Engineer: What surface of the target does this binder cover?

Analyst: It covers a patch on the STAS domain of Rv1739c, a probable sulfate transporter from Mycobacterium tuberculosis. The patch takes in the domain's N-terminal stretch, the strand that follows, and the C-terminal helix. Every structure here, and every gain, loss or tie, is computed rather than measured.

Engineer: The target's sequence is: DYPQAKRVPGLVVYRYDAPLCFANAEDFRRRALTVVDQDPGQVEWFVLNAESNVEVDLTALDALDQLRTELLRRGIVFAMARVKQDLRESLRAASLLDKIGEDHIFMTLPTAVQAF

The starting design, a 76-residue minibinder, is: SPYGSMTESVYTDENGREVIELVIDGMPIWIVGDTVYLLVNEENVMELTKDELLDMYEDYKEEAPEVYEKIVKALQ

Backbone model:
């Protein structure tokens, strides 16, 4: 820890380091919600750092939508950062890109922080 | 050496700002203008000044001088 470091309060970032697919979709959603539940403060934005998530099947897209819906129920914004082109097209094809909002899809983590 | 691995990428973000992205011994760091961002434990985004980043890596001046020099150059 760095005592002089300025954590961005209310912003949680999460990266899922396994393939986001049918085999891991339930694990992904559970772990993401655990991160929110274990945050000591009031979470305002949950940012999925998607740099490692290129191949995504329909089950994984459903898990993303379920996570988004549950976060929305809690009053938490679901955003994504570092979304590769293949994932972006999968989100678009599933009509999830519109549900998230393109203004909550960021090229970098700093641009997500700046928008927060 | 357990110290001194670094990668660097330079690109333009969606807002037209130049980004210098460093990964130093596994720590992701972004330099955007006068602000430095780093990701701690894959969960905590921290904001730092350039001087604070240098202070964080001061030991590299002796332990990994080539990496330290690259950090100094990236902050210019």
């Amino acid at each position: 820890d760095y005592p002089q470091a300025k954590r961005v309060p209310g912003l949680v970032v999460y990266r899922y380091d396994a393939p986001l697919c049918f085999a891991n979709a339930e694990d992904f959603r559970r772990r993401a919600l655990t991160v929110v539940d274990q945050d000591p403060g009031q979470v305002e934005w949950f940012v999925l750092n998607a740099e490692s998530n290129v191949e995504v099947d329909l089950t994984a897209l459903d898990a993303l939508d379920q996570l988004r819906t549950e976060l929305l129920r809690r009053g938490i914004v679901f955003a994504m950062a570092r979304v590769k082109q293949d994932l972006r097209e999968s989100l678009r094809a599933a009509s999830l890109l519109d549900k998230i909002g393109e203004d909550h899809i960021f090229m970098t983590l700093p641009t997500a922080v700046q928008a927060f | 050496s357990p110290y001194g691995s670094m990668t660097e990428s330079v690109y333009t973000d969606e807002n037209g700002r130049e980004v210098i992205e460093l990964v130093i011994d596994g720590m992701p760091i972004w330099i955007v203008g006068d602000t430095v961002y780093l990701l701690v434990n894959e969960e905590n985004v921290m904001e730092l000044t350039k001087d604070e980043l240098l202070d964080m890596y001061e030991d590299y001046k002796e332990e990994a001088p080539e990496v330290y020099e690259k950090i100094v150059k990236a902050l210019q």

How do they meet?

Analyst: The binder's fifth strand makes backbone hydrogen bonds from E43, V45 and E47 to target V13, V8 and K6, respectively. Binder Y11, D13, E14, W30, V32 and Y37 gather around the C-terminal helix and the loop before it. Binder E21 and E42 form salt bridges with target R82 and R15. Each round modifies the template, meaning the best design so far.

Engineer: Round one is E to V at position 43, in the fifth strand. What happens?

Analyst: It ranks about the same, so the template stays. Valine keeps the backbone bond to target V13 and adds packing against it, while binder N44 loses its hydrogen bond to target R7.

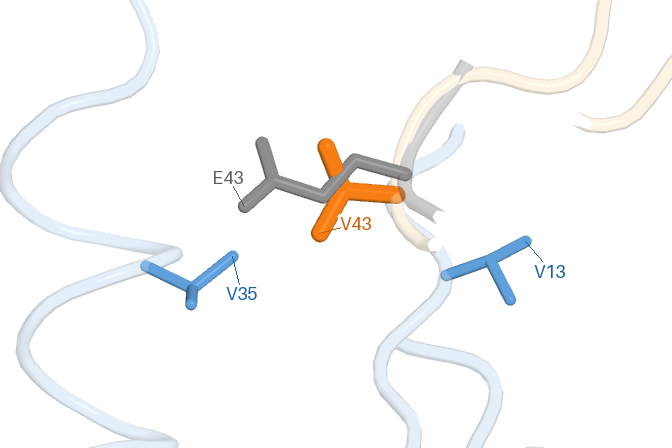
E to V at position 43, with the old side chain gray, the new one orange, and target V13 and V35 blue. The close-ups each come from a single predicted structure, whose polar contacts are dashed; the discussion ignores those that don't recur across predictions.

Engineer: What about E to N at position 42, E to T at position 43 and D to E at position 51?

Analyst: That design ranks better and becomes the template. Loop position 42 gives up its salt bridge to target R15, T43 keeps the backbone bond to target V13, and helix position 51 has no lasting target contact either way. Threonine suits strands, which may help, but no single substitution can take the credit.

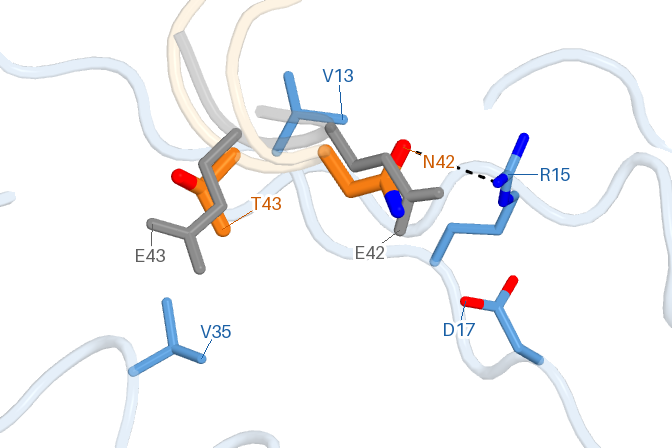
E to T at position 43 and E to N at position 42, with target V13, R15, D17 and V35.

Engineer: Next come E to V at position 14, N to F at position 42 and E to T at position 52.

Analyst: This is expected to be a far weaker binder. It cannot be placed reliably on the target, so its contacts are unknown. In the template, loop residue E14 hydrogen-bonds to target T111 and the backbone of M107. Valine's side chain cannot do that, a plausible cause, though the other substitutions may contribute.

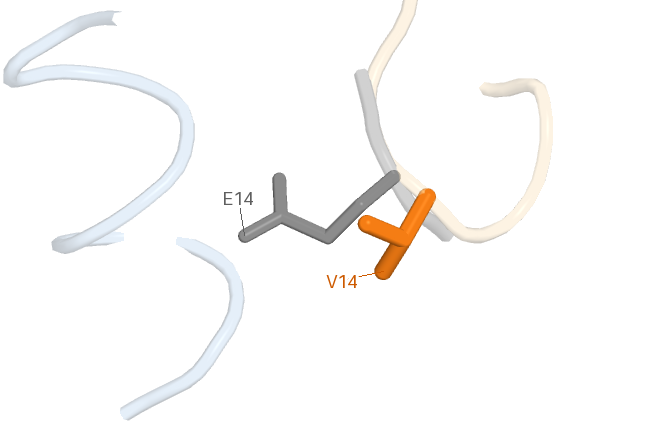
E to V at position 14, with the old binder laid onto the new pose.

Engineer: And N to Y at position 42, T to W at position 43 and E to Q at position 52?

Analyst: They rank far worse. Binder Y42 hydrogen-bonds to target R15, W43 reaches target V35, and Q52 bonds to the backbone of target Q4. However, the fifth strand loses contacts with target A5, R7 and V113. The bulky rings may be unseating it.

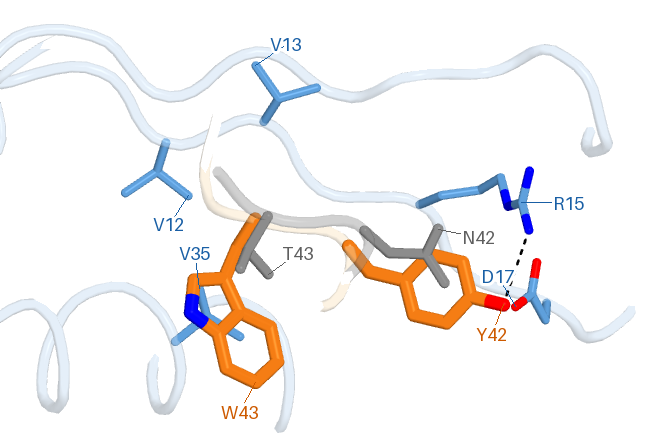
T to W at position 43 and N to Y at position 42, with target V12, V13, R15, D17 and V35.

Engineer: Round five has S to K at position 9, N to A at position 42 and E to D at position 52.

Analyst: Predicted binding is essentially unchanged, and the template stands. Position 9 has no persistent target contact, A42 only grazes the surface, and D52 rests on target Q4 as glutamate does. Elsewhere, a hydrogen bond to target Q114 appears and the salt bridge to target R82 disappears.

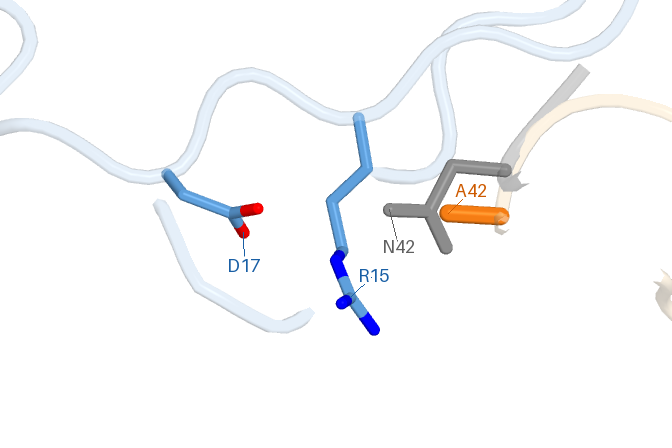
N to A at position 42, with target R15 and D17.

Engineer: How about S to D at position 5, E to K at position 18 and N to A at position 42?

Analyst: The combination is predicted to diminish binding. Binder positions 5 and 18 have no steady hold on the target before or after, and position 42 remains peripheral. Binder L48 leaves target A5, but the contacts offer no clear explanation.

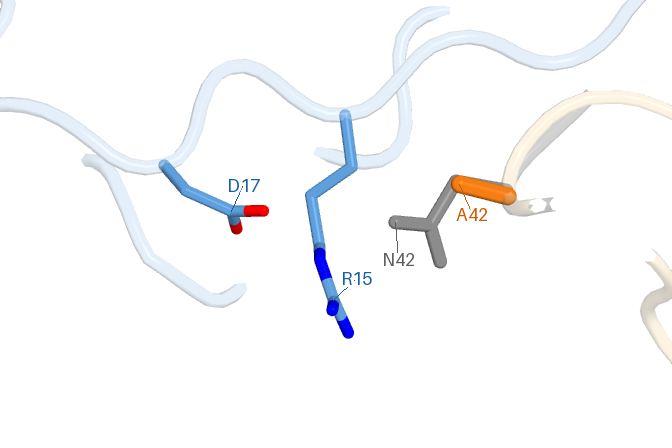
N to A at position 42, beside target R15 and D17.

Engineer: What does D to Y at position 55 do, in the first helix?

Analyst: It ranks level with the template and is not kept. Aspartate just brushes target Q4, whereas tyrosine lies against target D1 and Y2. Chain ends are often mobile, so packing there may be worth little.

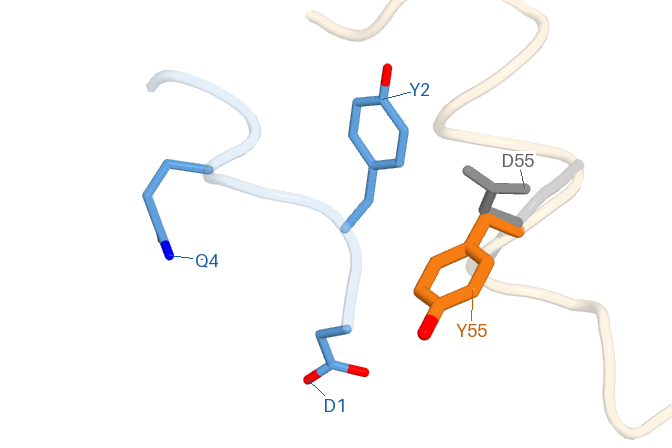
D to Y at position 55, with target D1, Y2 and Q4.

Engineer: And T to L at position 43?

Analyst: A weaker binder is expected. Leucine keeps the backbone bond and reaches target Y14 and V35, but binder V45 stops packing against target V8. As with tryptophan, reaching V35 coincides with losses further along the strand, suggesting that large hydrophobic side chains fit poorly here.

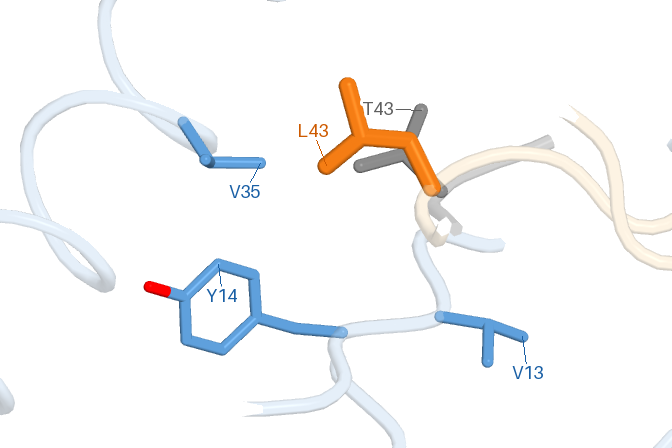
T to L at position 43, with target V13, Y14 and V35.

Engineer: Round nine is E to I at position 52, in the first helix.

Analyst: The ranking hardly moves, so the template stays. Both side chains lean on target Q4, a contact that apparently needs no charge.

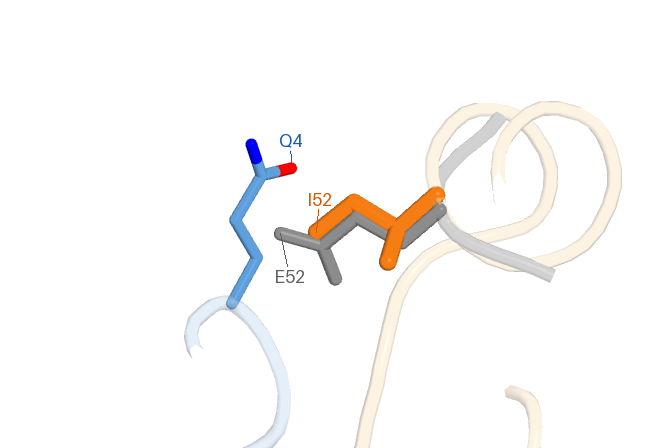
E to I at position 52, with target Q4.

Engineer: What about L to K at position 48, in the fifth strand?

Analyst: That is a tie, and leucine remains. Leucine sits against target A5, while lysine only skims target D1 and A5. Binder M46 also leaves A5, so that packing seems to contribute little.

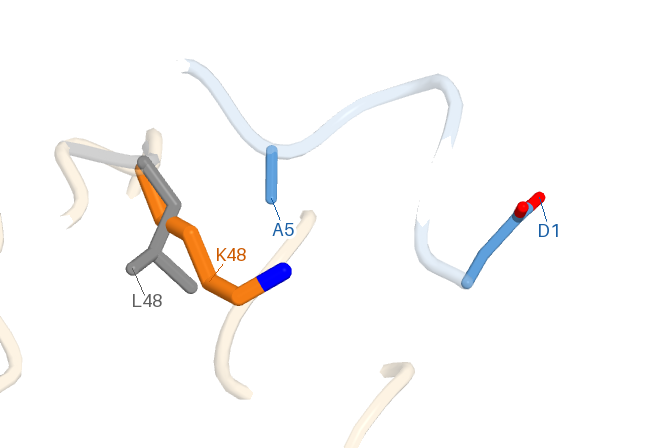
L to K at position 48, with target D1 and A5.

Engineer: And N to T at position 15, in a loop?

Analyst: It ranks worse. Asparagine lightly touches target T111 and Q114, threonine only T111. Binder D13 also loses its packing on T111, and binder N44 its bond to target R7. Asparagine adopts turn shapes that threonine resists, so the cost may lie in loop geometry.

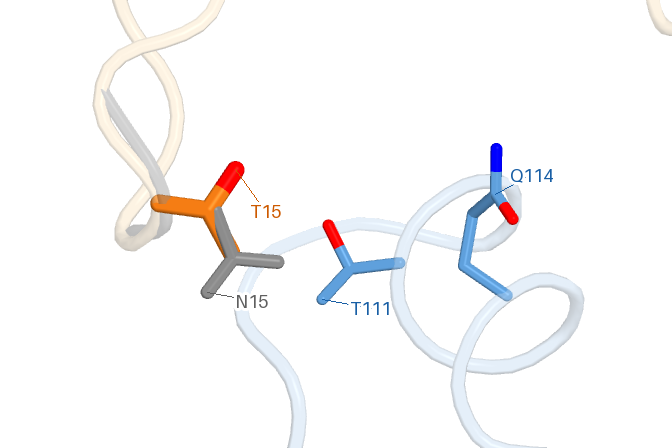
N to T at position 15, with target T111 and Q114.

Engineer: Round twelve combines N to A at position 42, E to D at position 52 and D to E at position 55.

Analyst: No real change in binding is predicted, and none is carried forward. The longer E55 gains a hydrogen bond to target Q4, while A42 and D52 behave like their predecessors. A surface hydrogen bond competes with water, which may limit its value.

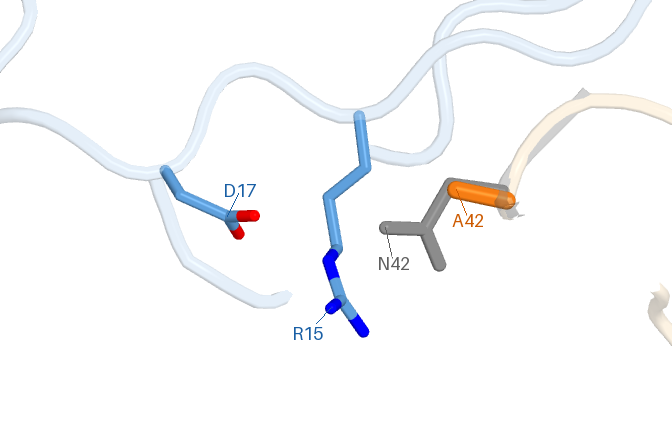
N to A at position 42, near target R15 and D17.

Engineer: What does N to A at position 42 do alone?

Analyst: It ranks about even, so asparagine stays. Either residue makes only glancing contact with target V13, Y14 and R15. This suggests that the decline in round six involves the substitutions at position 5 or 18.

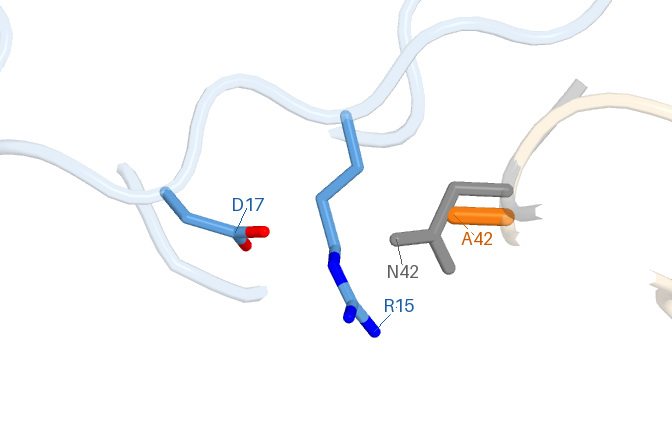
N to A at position 42, shown with target R15 and D17.

Engineer: How does N to Q at position 44 fare, in the fifth strand?

Analyst: It ranks slightly better and becomes the template. Asparagine hydrogen-bonds to target R7, whereas the longer glutamine lies against it. Glutamine's greater preference for strands may help. A bond from binder Y37 to target Q114 appears too, but it also appears in rounds that tie or rank worse.

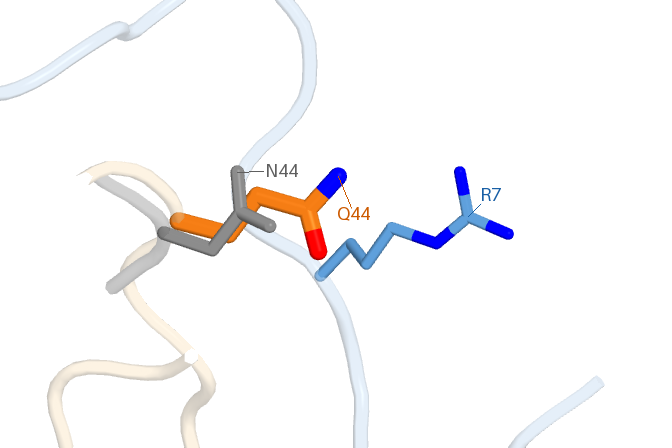
N to Q at position 44, with target R7.

Engineer: Next are Y to E at position 11, E to N at position 14 and E to Q at position 47.

Analyst: Together they are predicted to diminish binding sharply. Position 11, in the first strand, trades packing on target M107 and T108 for a salt bridge with target R82. Binder N14 bonds to the target backbone at I105 and M107 but lacks the bond to T111. Binder Q47 keeps its backbone pairing but loses packing on target V8. Any of these losses could matter.

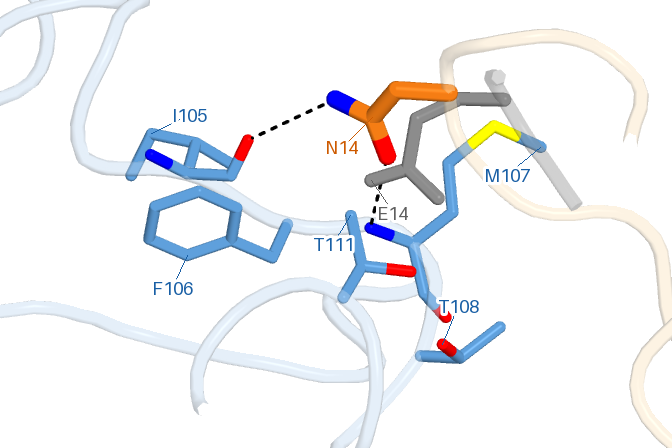
E to N at position 14, with target I105, F106, M107, T108 and T111.

Engineer: And Y to W at position 11?

Analyst: That is expected to be a weaker binder. Tryptophan contacts target R82 and T108, leaving M107. Binder E14 loses its hold on target T111, although binder D13 gains a bond there, and binder V45 loses its backbone bond to target V8. The larger ring may shift how the binder sits.

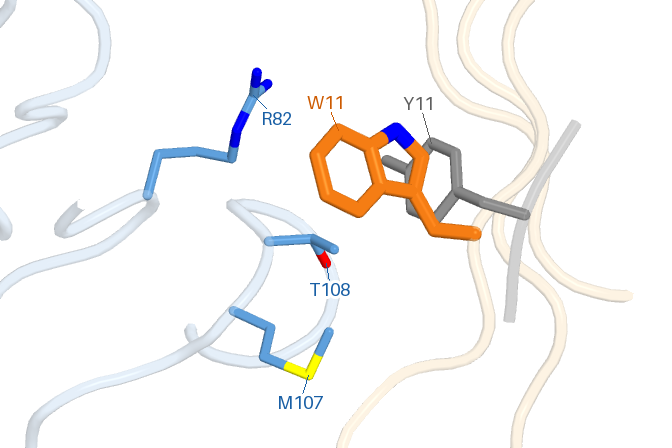
Y to W at position 11, with target R82, M107 and T108.

Engineer: What about V to M at position 45, in the fifth strand?

Analyst: It is predicted to boost binding and becomes the template. Valine contacts target V8 and V113. Methionine keeps those and the backbone bond while extending to target L11, V13 and L109. Its long, flexible side chain probably fills a hydrophobic hollow between the target's strand and helix, outweighing the lost contact between binder V32 and target P110.

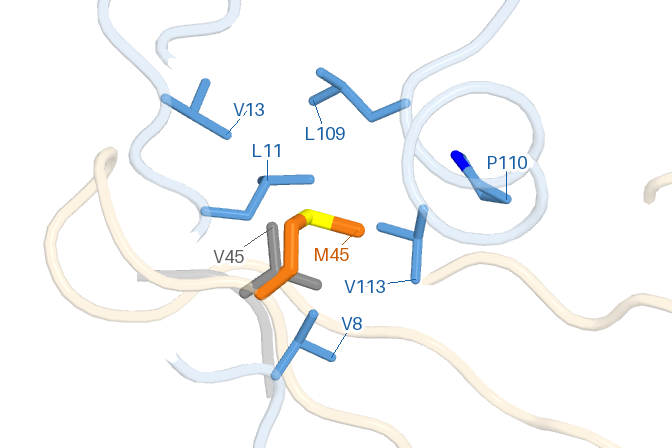
V to M at position 45, with target V8, L11, V13, L109, P110 and V113.

Engineer: Which design is best overall?

Analyst: That one, carrying N42, T43, Q44, M45 and E51. It ranks far better than the start, and its interface is predicted with confidence. Its sequence is: SPYGSMTESVYTDENGREVIELVIDGMPIWIVGDTVYLLVNNTQMMELTKEELLDMYEDYKEEAPEVYEKIVKALQ

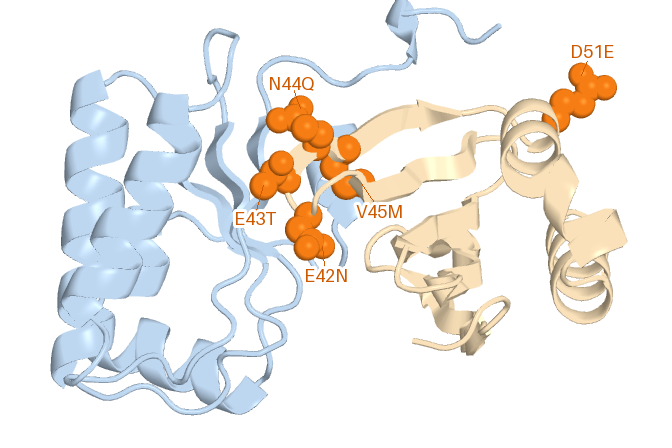
The final complex, with the target pale blue, the binder pale orange, and side chains that differ from the start as orange spheres.

Engineer: So what does this target want from a binder?

Analyst: The predictions favor a strand whose positions 43, 45 and 47 pair with the target backbone at V13, V8 and K6. They favor a long, flexible hydrophobic side chain at 45 and, slightly, glutamine at 44. Compact threonine at 43 does better than leucine.

Around the target's C-terminal helix, they favor keeping tyrosine at binder position 11, a hydrogen-bonding glutamate at 14 and asparagine at 15, though the evidence for 14 comes only from combined substitutions. Binder W30 and Y37 supply aromatic packing around target P110, and binder E21 pairs with target R82, but none of these is varied.

Changes at binder positions 48, 52 and 55 offer little predicted gain, and 42 tolerates alanine. The things to avoid are hydrophobic bulk at 43, a larger ring at 11, and substitutions that loosen the loop beside target T111.